# Interface substitutions in a nanobody designed against the zinc uptake regulation protein

The target was the zinc uptake regulation protein, a bacterial transcriptional regulator of zinc homeostasis. The binder was a 117-residue nanobody (VHH).

Target sequence: MQRMTRQRAAVSEVLADTEDFRSAQQLHDMLREAGHSVGLATVYRTMQTLAENGDVDVLRNAEGESLFRRCRKQVHHHHLVCRVCGRTVELDAGIVEQWAAEVGQSHGFVDVEHTAELFGTCAECTAAGAVGTRDA

Starting nanobody sequence: QVQLVESGGGLVQSGDSLRLSCTASGRLSDFAVVGWYRQAPGKRRELVADITLQGYTDYADSVKGRFTISRDNTKDTVYLQMNSLKPEDTAVYYCNALKRESTTDYWGKGTQVTVSS

The predicted pose of the binder on its target:
């Protein structure tokens, strides 16, 4: 039973204000700045619930931290994400899709699925001193 | 499936310190957020402190500056150091752990903390 409707609305509002992937910690900071008193576990749980419902996109960075963004509707696509600030570029991955299908067929596999996310450091973060800057 | 066992509660006098421990039956690194909640008689359960796997902490305003949460992944244990205890801190303290990549969380059975004036 969902008794956290107000908390979900607050989280959804914060997610709608950005197109970048954010950690639960970053979302928690944004909620506190907006005047909401919401615990870290509630933020994580809410994001996982939204992800299970298909309402948010979830990525894991190299450190194993989950990053979240409001889902842009059911589109099978790939992202290039800054590992420092979360800046995200949507990619047209047609070549990758075609390559993946071709590899599967050449080896006799059916129902092939793939996931591909790219992580790097954006130009702005590189100019600011590489990857040493976290969301302050 | 995962069990959380709290320890360290007891009866103390106002101004004293206590250290609560919560030990997980599995690996503590499997949890994105671990925290302490408390429930006083006739009141709602409230958050006391949270800590993430990355070490980010959050505290209720009523305990900020007096309580410190920490985690030791080598012992699969999270701690709550409670200093300058007040009668208002009297409650059953519960450990909570939220599993990574899941909506599943686990609760301990609680440990009583009683602070006399």
């Amino acid at each position: 039973m969902q008794r956290m409707t107000r908390q979900r609305a607050a989280v959804s509002e914060v997610l709608a204000d950005t197109e970048d992937f954010r950690s639960a910690q970053q979302l928690h900071d944004m909620l506190r700045e907006a005047g909401h008193s919401v615990g870290l576990a509630t933020v994580y749980r809410t994001m996982q619930t939204l992800a299970e419902n298909g309402d948010v996109d979830v990525l894991r960075n190299a450190e194993g931290e989950s990053l979240f963004r409001r889902c842009r509707k059911q589109v099978h696509h790939h992202h290039l994400v800054c590992r420092v600030c979360g800046r995200t570029v949507e990619l047209d991955a047609g070549i990758v899709e075609q390559w993946a299908a071709e590899v599967g067929q050449s080896h006799g596999f059916v129902d092939v699925e793939h996931t591909a996310e790219l992580f790097g450091t954006c130009a702005e973060c590189t100019a600011a001193g590489a990857v040493g800057t976290r969301d302050a | 499936q995962v069990q959380l066992v709290e320890s360290g509660g007891g009866l103390v006098q106002s101004g004293d310190s206590l250290r609560l421990s919560c030990t997980a039956s599995g690996r503590l690194s499997d949890f994105a957020v671990v925290g302490w909640y408390r429930q006083a008689p006739g009141k709602r359960r409230e958050l006391v402190a949270d800590i993430t796997l990355q070490g980010y902490t959050d505290y209720a305003d009523s305990v900020k500056g007096r309580f410190t949460i920490s985690r030791d992944n080598t012992k699969d244990t999270v701690y709550l150091q409670m200093n300058s205890l007040k009668p208002e801190d009297t409650a059953v303290y519960y450990c909570n752990a939220l599993k990574r990549e899941s909506t599943t969380d686990y609760w301990g059975k609680g440990t009583q903390v009683t602070v006399s004036s």

The site was largely helical, comprising target residues Q25, H28 and R32 and a stretch carrying L40, A41, Y44, R45, Q48, T49 and E52. It also took in the V38–G39 loop and the strand residues R60 and G64–S66. Numbering is sequential along each chain and follows no antibody scheme.

All structures and outcomes described here were computed, and no binding was measured. A script chose the substitutions, and each variant was built on and compared with the working design, the best one up to that point.

## Y56→L

In CDR2, Y56 lay against target Q25 and L40 and hydrogen-bonded to H28 and D29. The leucine variant ranked far worse, and no reliable complex was modelled. Leucine has neither the ring nor the hydroxyl, either of which may have mattered at this partly polar patch.

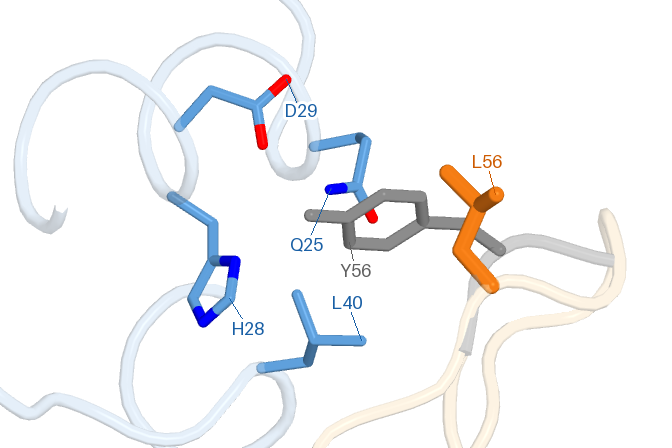
Y56→L with target Q25, H28, D29 and L40; in the close-ups, the old side chain is gray, the new one orange and target residues blue. Throughout, dashed lines are the polar contacts of just the one model drawn; a bond that most other predictions lack is treated as absent in the text.

## Y56→W

The same tyrosine, with its contacts to target Q25, H28, D29 and L40, was replaced by a larger aromatic residue. The predicted effect was strongly negative, and the binder could not be placed with confidence. Aromatic character alone was apparently insufficient, suggesting a preference for the particular shape and polarity of tyrosine.

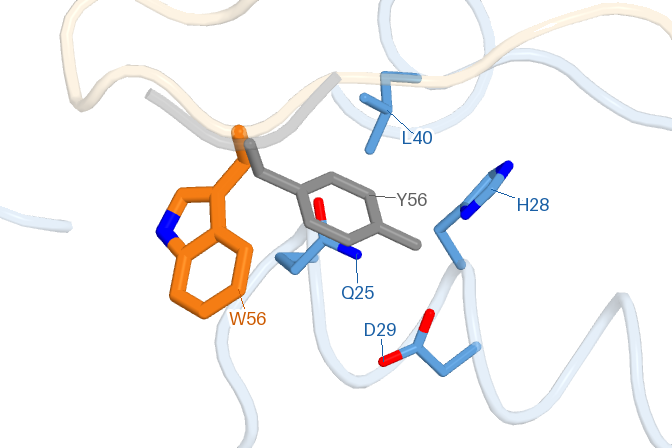
Y56→W with target Q25, H28, D29 and L40.

## R100→N

R100, in CDR3, hydrogen-bonded to the backbone of target G64 but sat near the like-charged R60. This variant ranked about level with the working design and was not kept. N100 only grazed target Y44, so relief from repulsion may have offset the lost hydrogen bond.

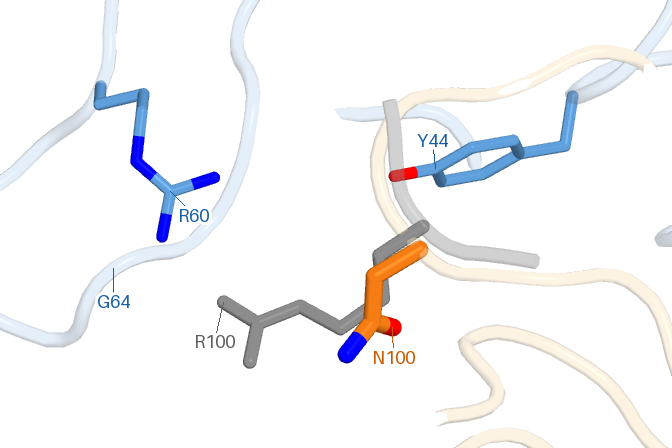
R100→N with target Y44, R60 and G64.

## S102→W and T103→N

Within CDR3, S102 brushed target Q48 and T103 rested against it. The double variant underperformed severely in silico, leaving its binding mode uncertain. A bulky indole may have been hard to accommodate beside the target helix, but the substitutions were not separated.

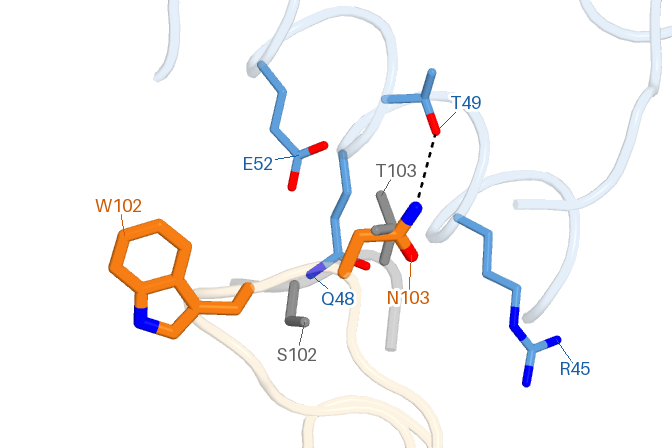
S102→W and T103→N with target R45, Q48, T49 and E52.

## T52→W and Q54→Y

The CDR2 residues T52 and Q54 contacted target L40 and E65, respectively. Predicted affinity fell sharply with the pair, and no dependable pose emerged. Adding large rings at both positions plausibly crowded the interface, although either could have been responsible.

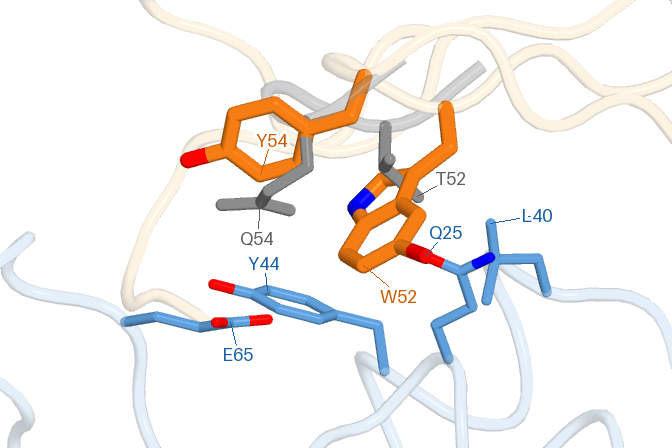
T52→W and Q54→Y with target Q25, L40, Y44 and E65.

## E101→Y

E101, in CDR3, lay against target R60 and formed a salt bridge with it. The tyrosine variant ranked better and became the working design. Y101 stayed against R60, contacted G64 and hydrogen-bonded to its backbone, while its own backbone hydrogen-bonded to target Y44. An aromatic ring can lie favorably along an arginine, and this fit, with the added hydrogen bonds, probably outweighed the salt bridge.

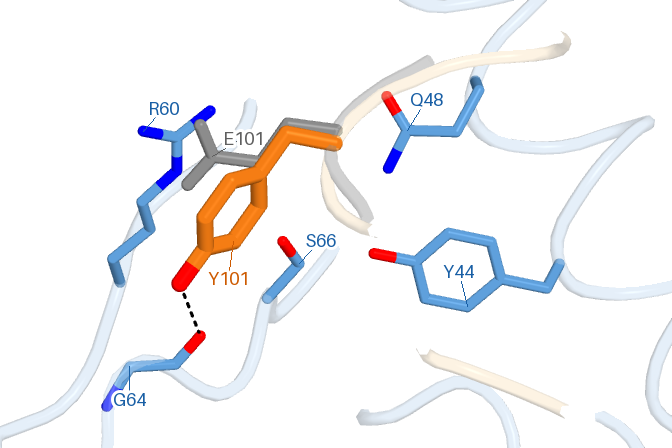
E101→Y with target Y44, Q48, R60, G64 and S66.

## L98→V and R100→Q

In CDR3, L98 sat against target A41, Y44 and R45, and R100 now hydrogen-bonded to the backbone of target E63 and G64. Together the substitutions were predicted to stabilize the complex, and both were carried forward.

V98 kept the same partners with a smaller side chain, whereas Q100 only skimmed Y44 and G64. Contact with target R45 was gained by binder D105 and lost by T103, and binder R44 came near the like-charged target R3. A more compact, less positive loop may have suited this arginine-bearing surface, but neither substitution was isolated.

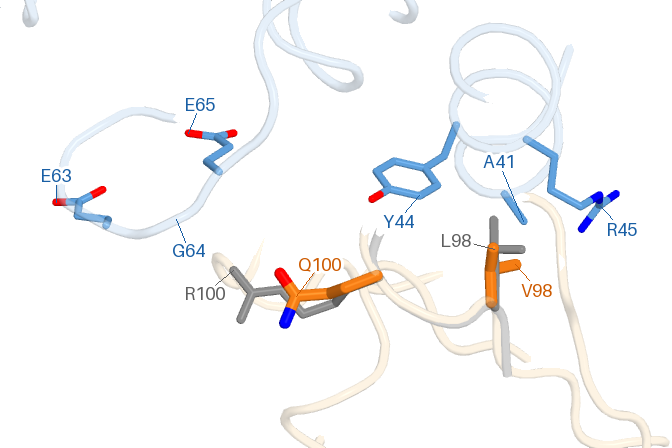
L98→V and R100→Q with target A41, Y44, R45, E63, G64 and E65.

## D58→N and T103→P

D58, in CDR2, contacted target H28 and L40, with a hydrogen bond to H28 and a salt bridge to R32. T103 by then touched target Q48 and T49. The variant carrying both substitutions outperformed the working design in silico and replaced it.

N58 remained against H28 and L40 without either polar interaction. P103 lay along target R45, Q48, T49 and E52, and binder R44 was no longer close to target R3. The broader helix contact or the relieved repulsion may have helped, though the gain could not be assigned to one substitution.

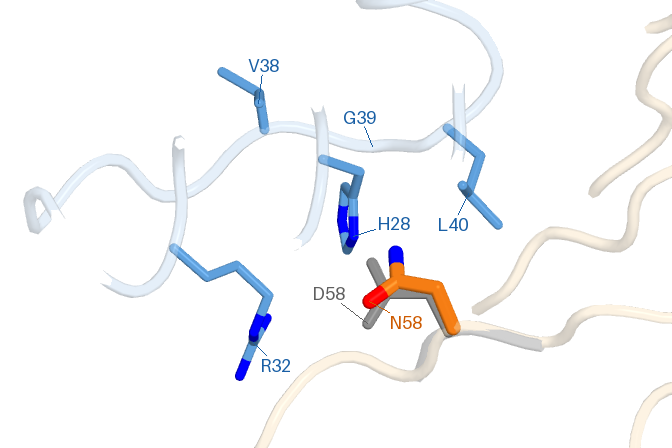
D58→N with target H28, R32, V38, G39 and L40.

## P103→N

The newly introduced proline, which spanned target R45, Q48, T49 and E52, was exchanged for asparagine. Predicted affinity was essentially unchanged, and proline was retained. N103 contacted R45, hydrogen-bonded to it through the binder backbone, and also hydrogen-bonded to T49 and E52. Polar bonds thus seemed able to stand in for the fit of the ring. This tolerance made S102→W the likelier liability in the earlier pairing with T103→N, albeit in a different background.

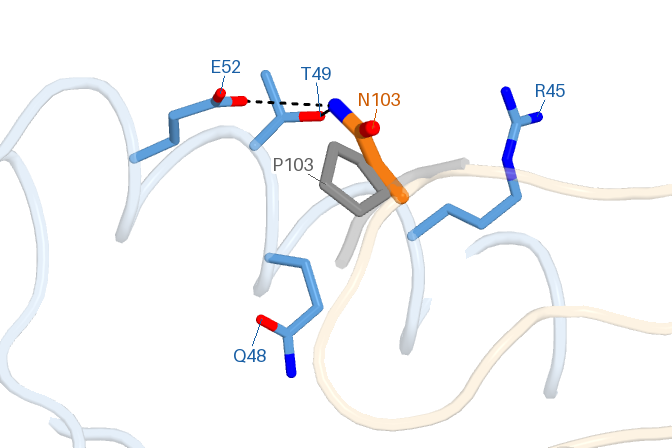
P103→N with target R45, Q48, T49 and E52.

## A32→W and V33→D

In CDR1, A32 touched target Y44, and V33 nestled against L40, A41 and Y44. This combination was predicted to destabilize the complex greatly, and no credible arrangement was found. Burying a carboxylate against a nonpolar patch is costly, and tryptophan needs far more room than alanine; either could account for the result.

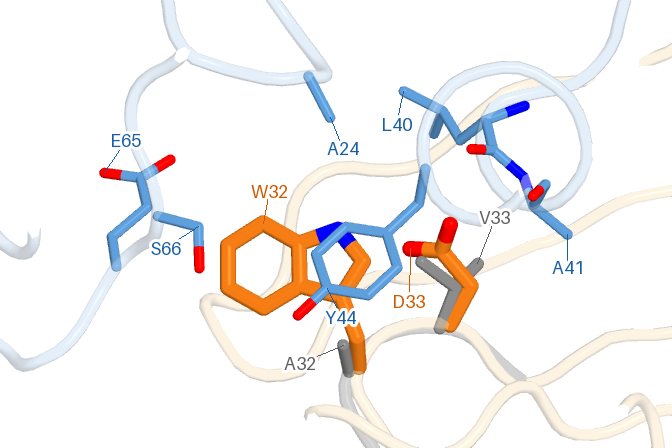
A32→W and V33→D, laid onto the earlier design's pose, with target A24, L40, A41, Y44, E65 and S66.

## P103→A

Alanine was placed where proline met target R45, Q48, T49 and E52. The predicted effect was neutral, and the working design stood. A103 reached only R45 and T49, which implied that neither the wider contact nor the rigidity of proline was essential.

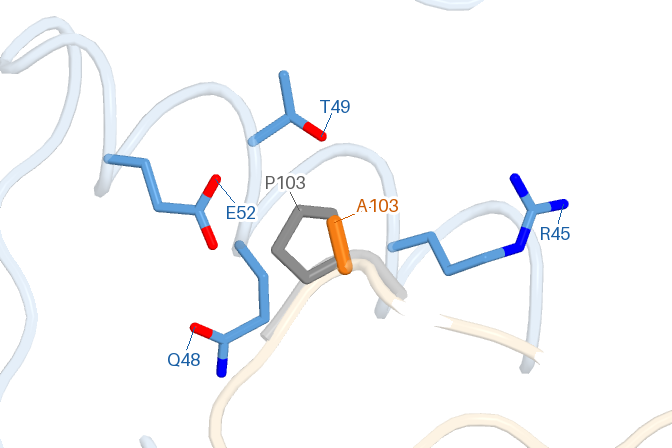
P103→A with target R45, Q48, T49 and E52.

## N58→L and P103→Y

N58 lay against target H28 and L40, and P103 along the helix from R45 to E52. Replacing both gave a variant that ranked much worse and lacked a trustworthy pose. Tyrosine may have been too large at position 103, where the accepted residues were small, but a cost from leucine beside the polar H28 could not be excluded.

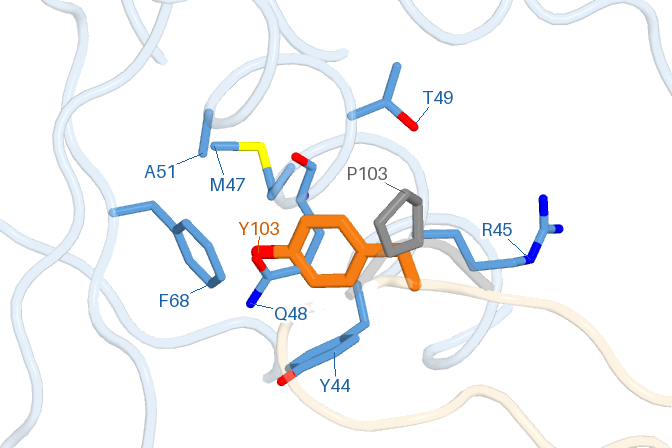
P103→Y, laid onto the earlier design's pose, with target Y44, R45, M47, Q48, T49, A51 and F68.

## N96→H and P103→A

N96, at the base of CDR3, made only glancing contact with target A41, while P103 covered R45, Q48, T49 and E52. Predicted affinity fell, and the pair was discarded. H96 remained marginal to A41, and A103 touched R45 and Q48. Because P103→A alone had been neutral, the histidine was the probable cause, although its contacts did not show why.

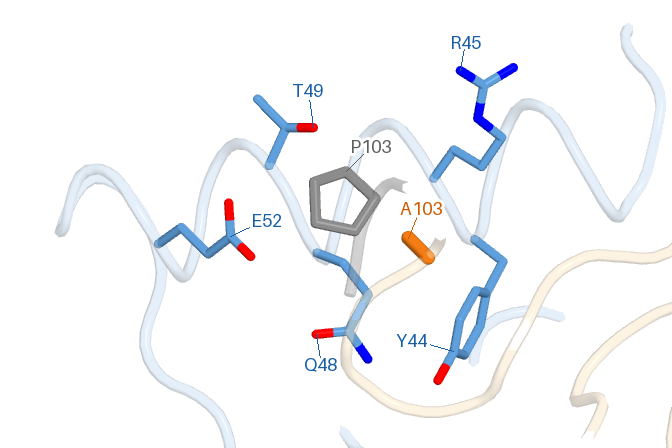
P103→A with target Y44, R45, Q48, T49 and E52.

## A32→L and S102→K

A32 rested on target Y44, and S102 lightly touched Y44 and Q48. In silico, the variant underperformed by a wide margin, with no well-defined complex. Leucine may have crowded Y44, or lysine may have been unwelcome near the target's arginines; the two effects were not distinguished.

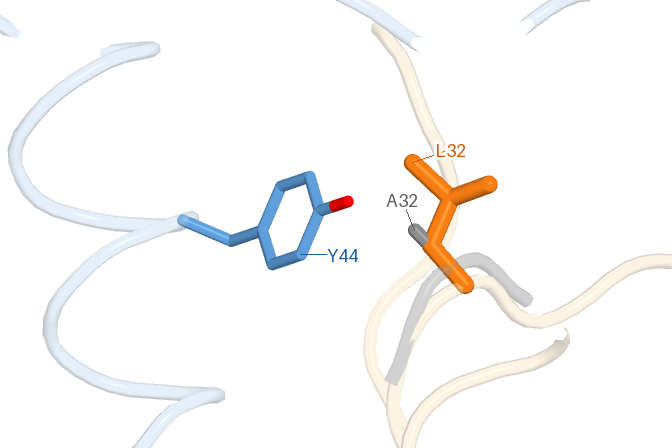
A32→L with target Y44.

## T52→W and S102→T

Binder T52 contacted target L40, and S102 lay at the fringe of Y44 and Q48. The predicted effect of changing both was markedly negative. W52 spread over target L40, A41 and Y44, and binder V33 lost its contact with each of them. T102 stayed peripheral, brushing Y44, Q48 and E52.

The indole appeared to have displaced V33 from the nonpolar patch, so its added contacts came at a neighbor's expense. This agreed with the earlier W52 variant, although tryptophan was never tested alone.

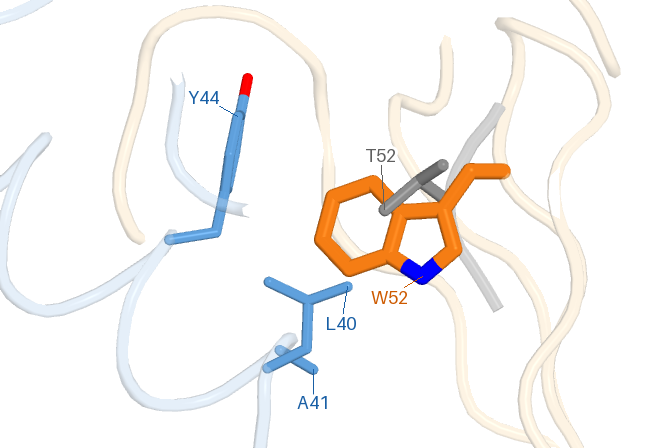
T52→W with target L40, A41 and Y44.

## D50→Y

D50, in CDR2, lay against target L40 and hydrogen-bonded to the backbone of L40 and A41. With tyrosine here, predicted affinity dropped steeply and the pose could not be resolved. Exposed backbone amides at the start of a helix are good partners for a carboxylate. Tyrosine probably lost this capping interaction while adding bulk at the center of the site.

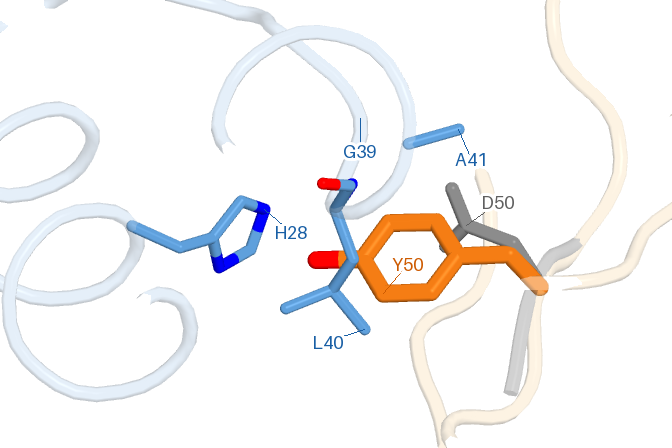
D50→Y, laid onto the earlier design's pose, with target H28, G39, L40 and A41.

## Y56→E and P103→K

At this stage Y56 contacted only target Q25, and P103 still met R45, Q48, T49 and E52. The variant ranked far below the working design, with no convincing placement on the target. Loss of the tyrosine could have sufficed, given the earlier results at position 56, and a long cationic side chain near target R45 may have added to the cost.

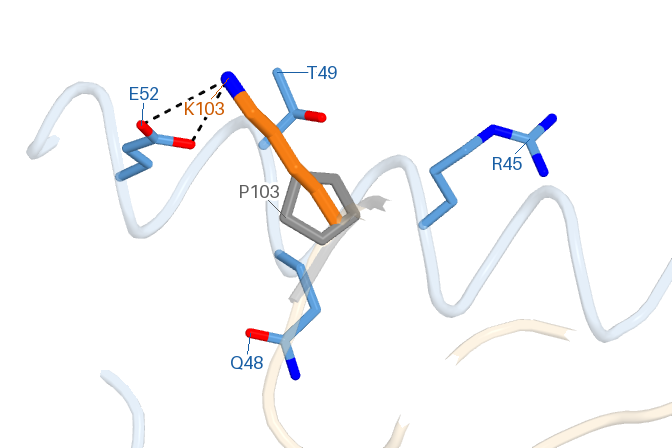
P103→K with target R45, Q48, T49 and E52.

## The resulting design

The best design carried D58→N, L98→V, R100→Q, E101→Y and T103→P. It ranked far better than the starting nanobody, and its interface was predicted with confidence. One potentially unfavorable pairing was present, between binder framework K64 and target R32.

Final nanobody sequence: QVQLVESGGGLVQSGDSLRLSCTASGRLSDFAVVGWYRQAPGKRRELVADITLQGYTNYADSVKGRFTISRDNTKDTVYLQMNSLKPEDTAVYYCNAVKQYSPTDYWGKGTQVTVSS

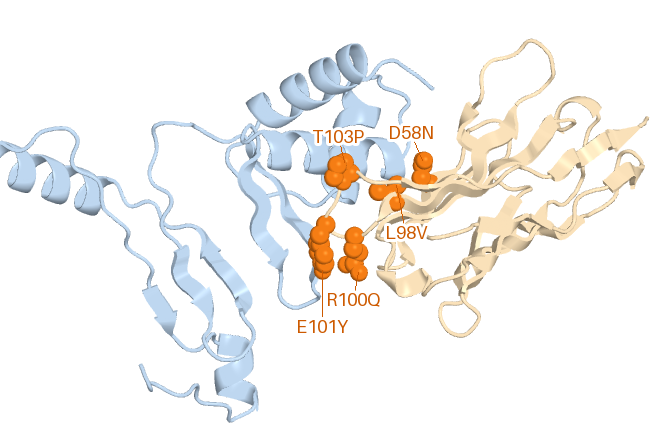
The whole final complex, with the target in pale blue, the binder in pale orange and side chains that differ from the start as orange spheres.

## What the predictions favored

The interface centered on target L40, A41 and Y44. Here the predictions favored compact binder side chains (A32, V33, T52 and V98), with D50 hydrogen-bonding to the target backbone. Tyrosine was preferred at position 56, beside target Q25, and at position 101, against target R60 and G64. The Y101 substitution was the only gain isolated to a single change.

Along the target helix, binder D105 kept a salt bridge with R45, and position 103 accepted proline, asparagine or alanine about equally. Neutral amides were accommodated at positions 58 and 100. Salt bridges to target R32 and R60 appeared dispensable.

The predictions argued against replacing D50 or Y56 and, less directly, against histidine at position 96. Variants with bulky residues at positions 32, 52, 54, 102 or 103, aspartate at 33, leucine at 58, or lysine at 102 or 103 also ranked far worse. Those warnings came from paired substitutions and were therefore less certain for any one position.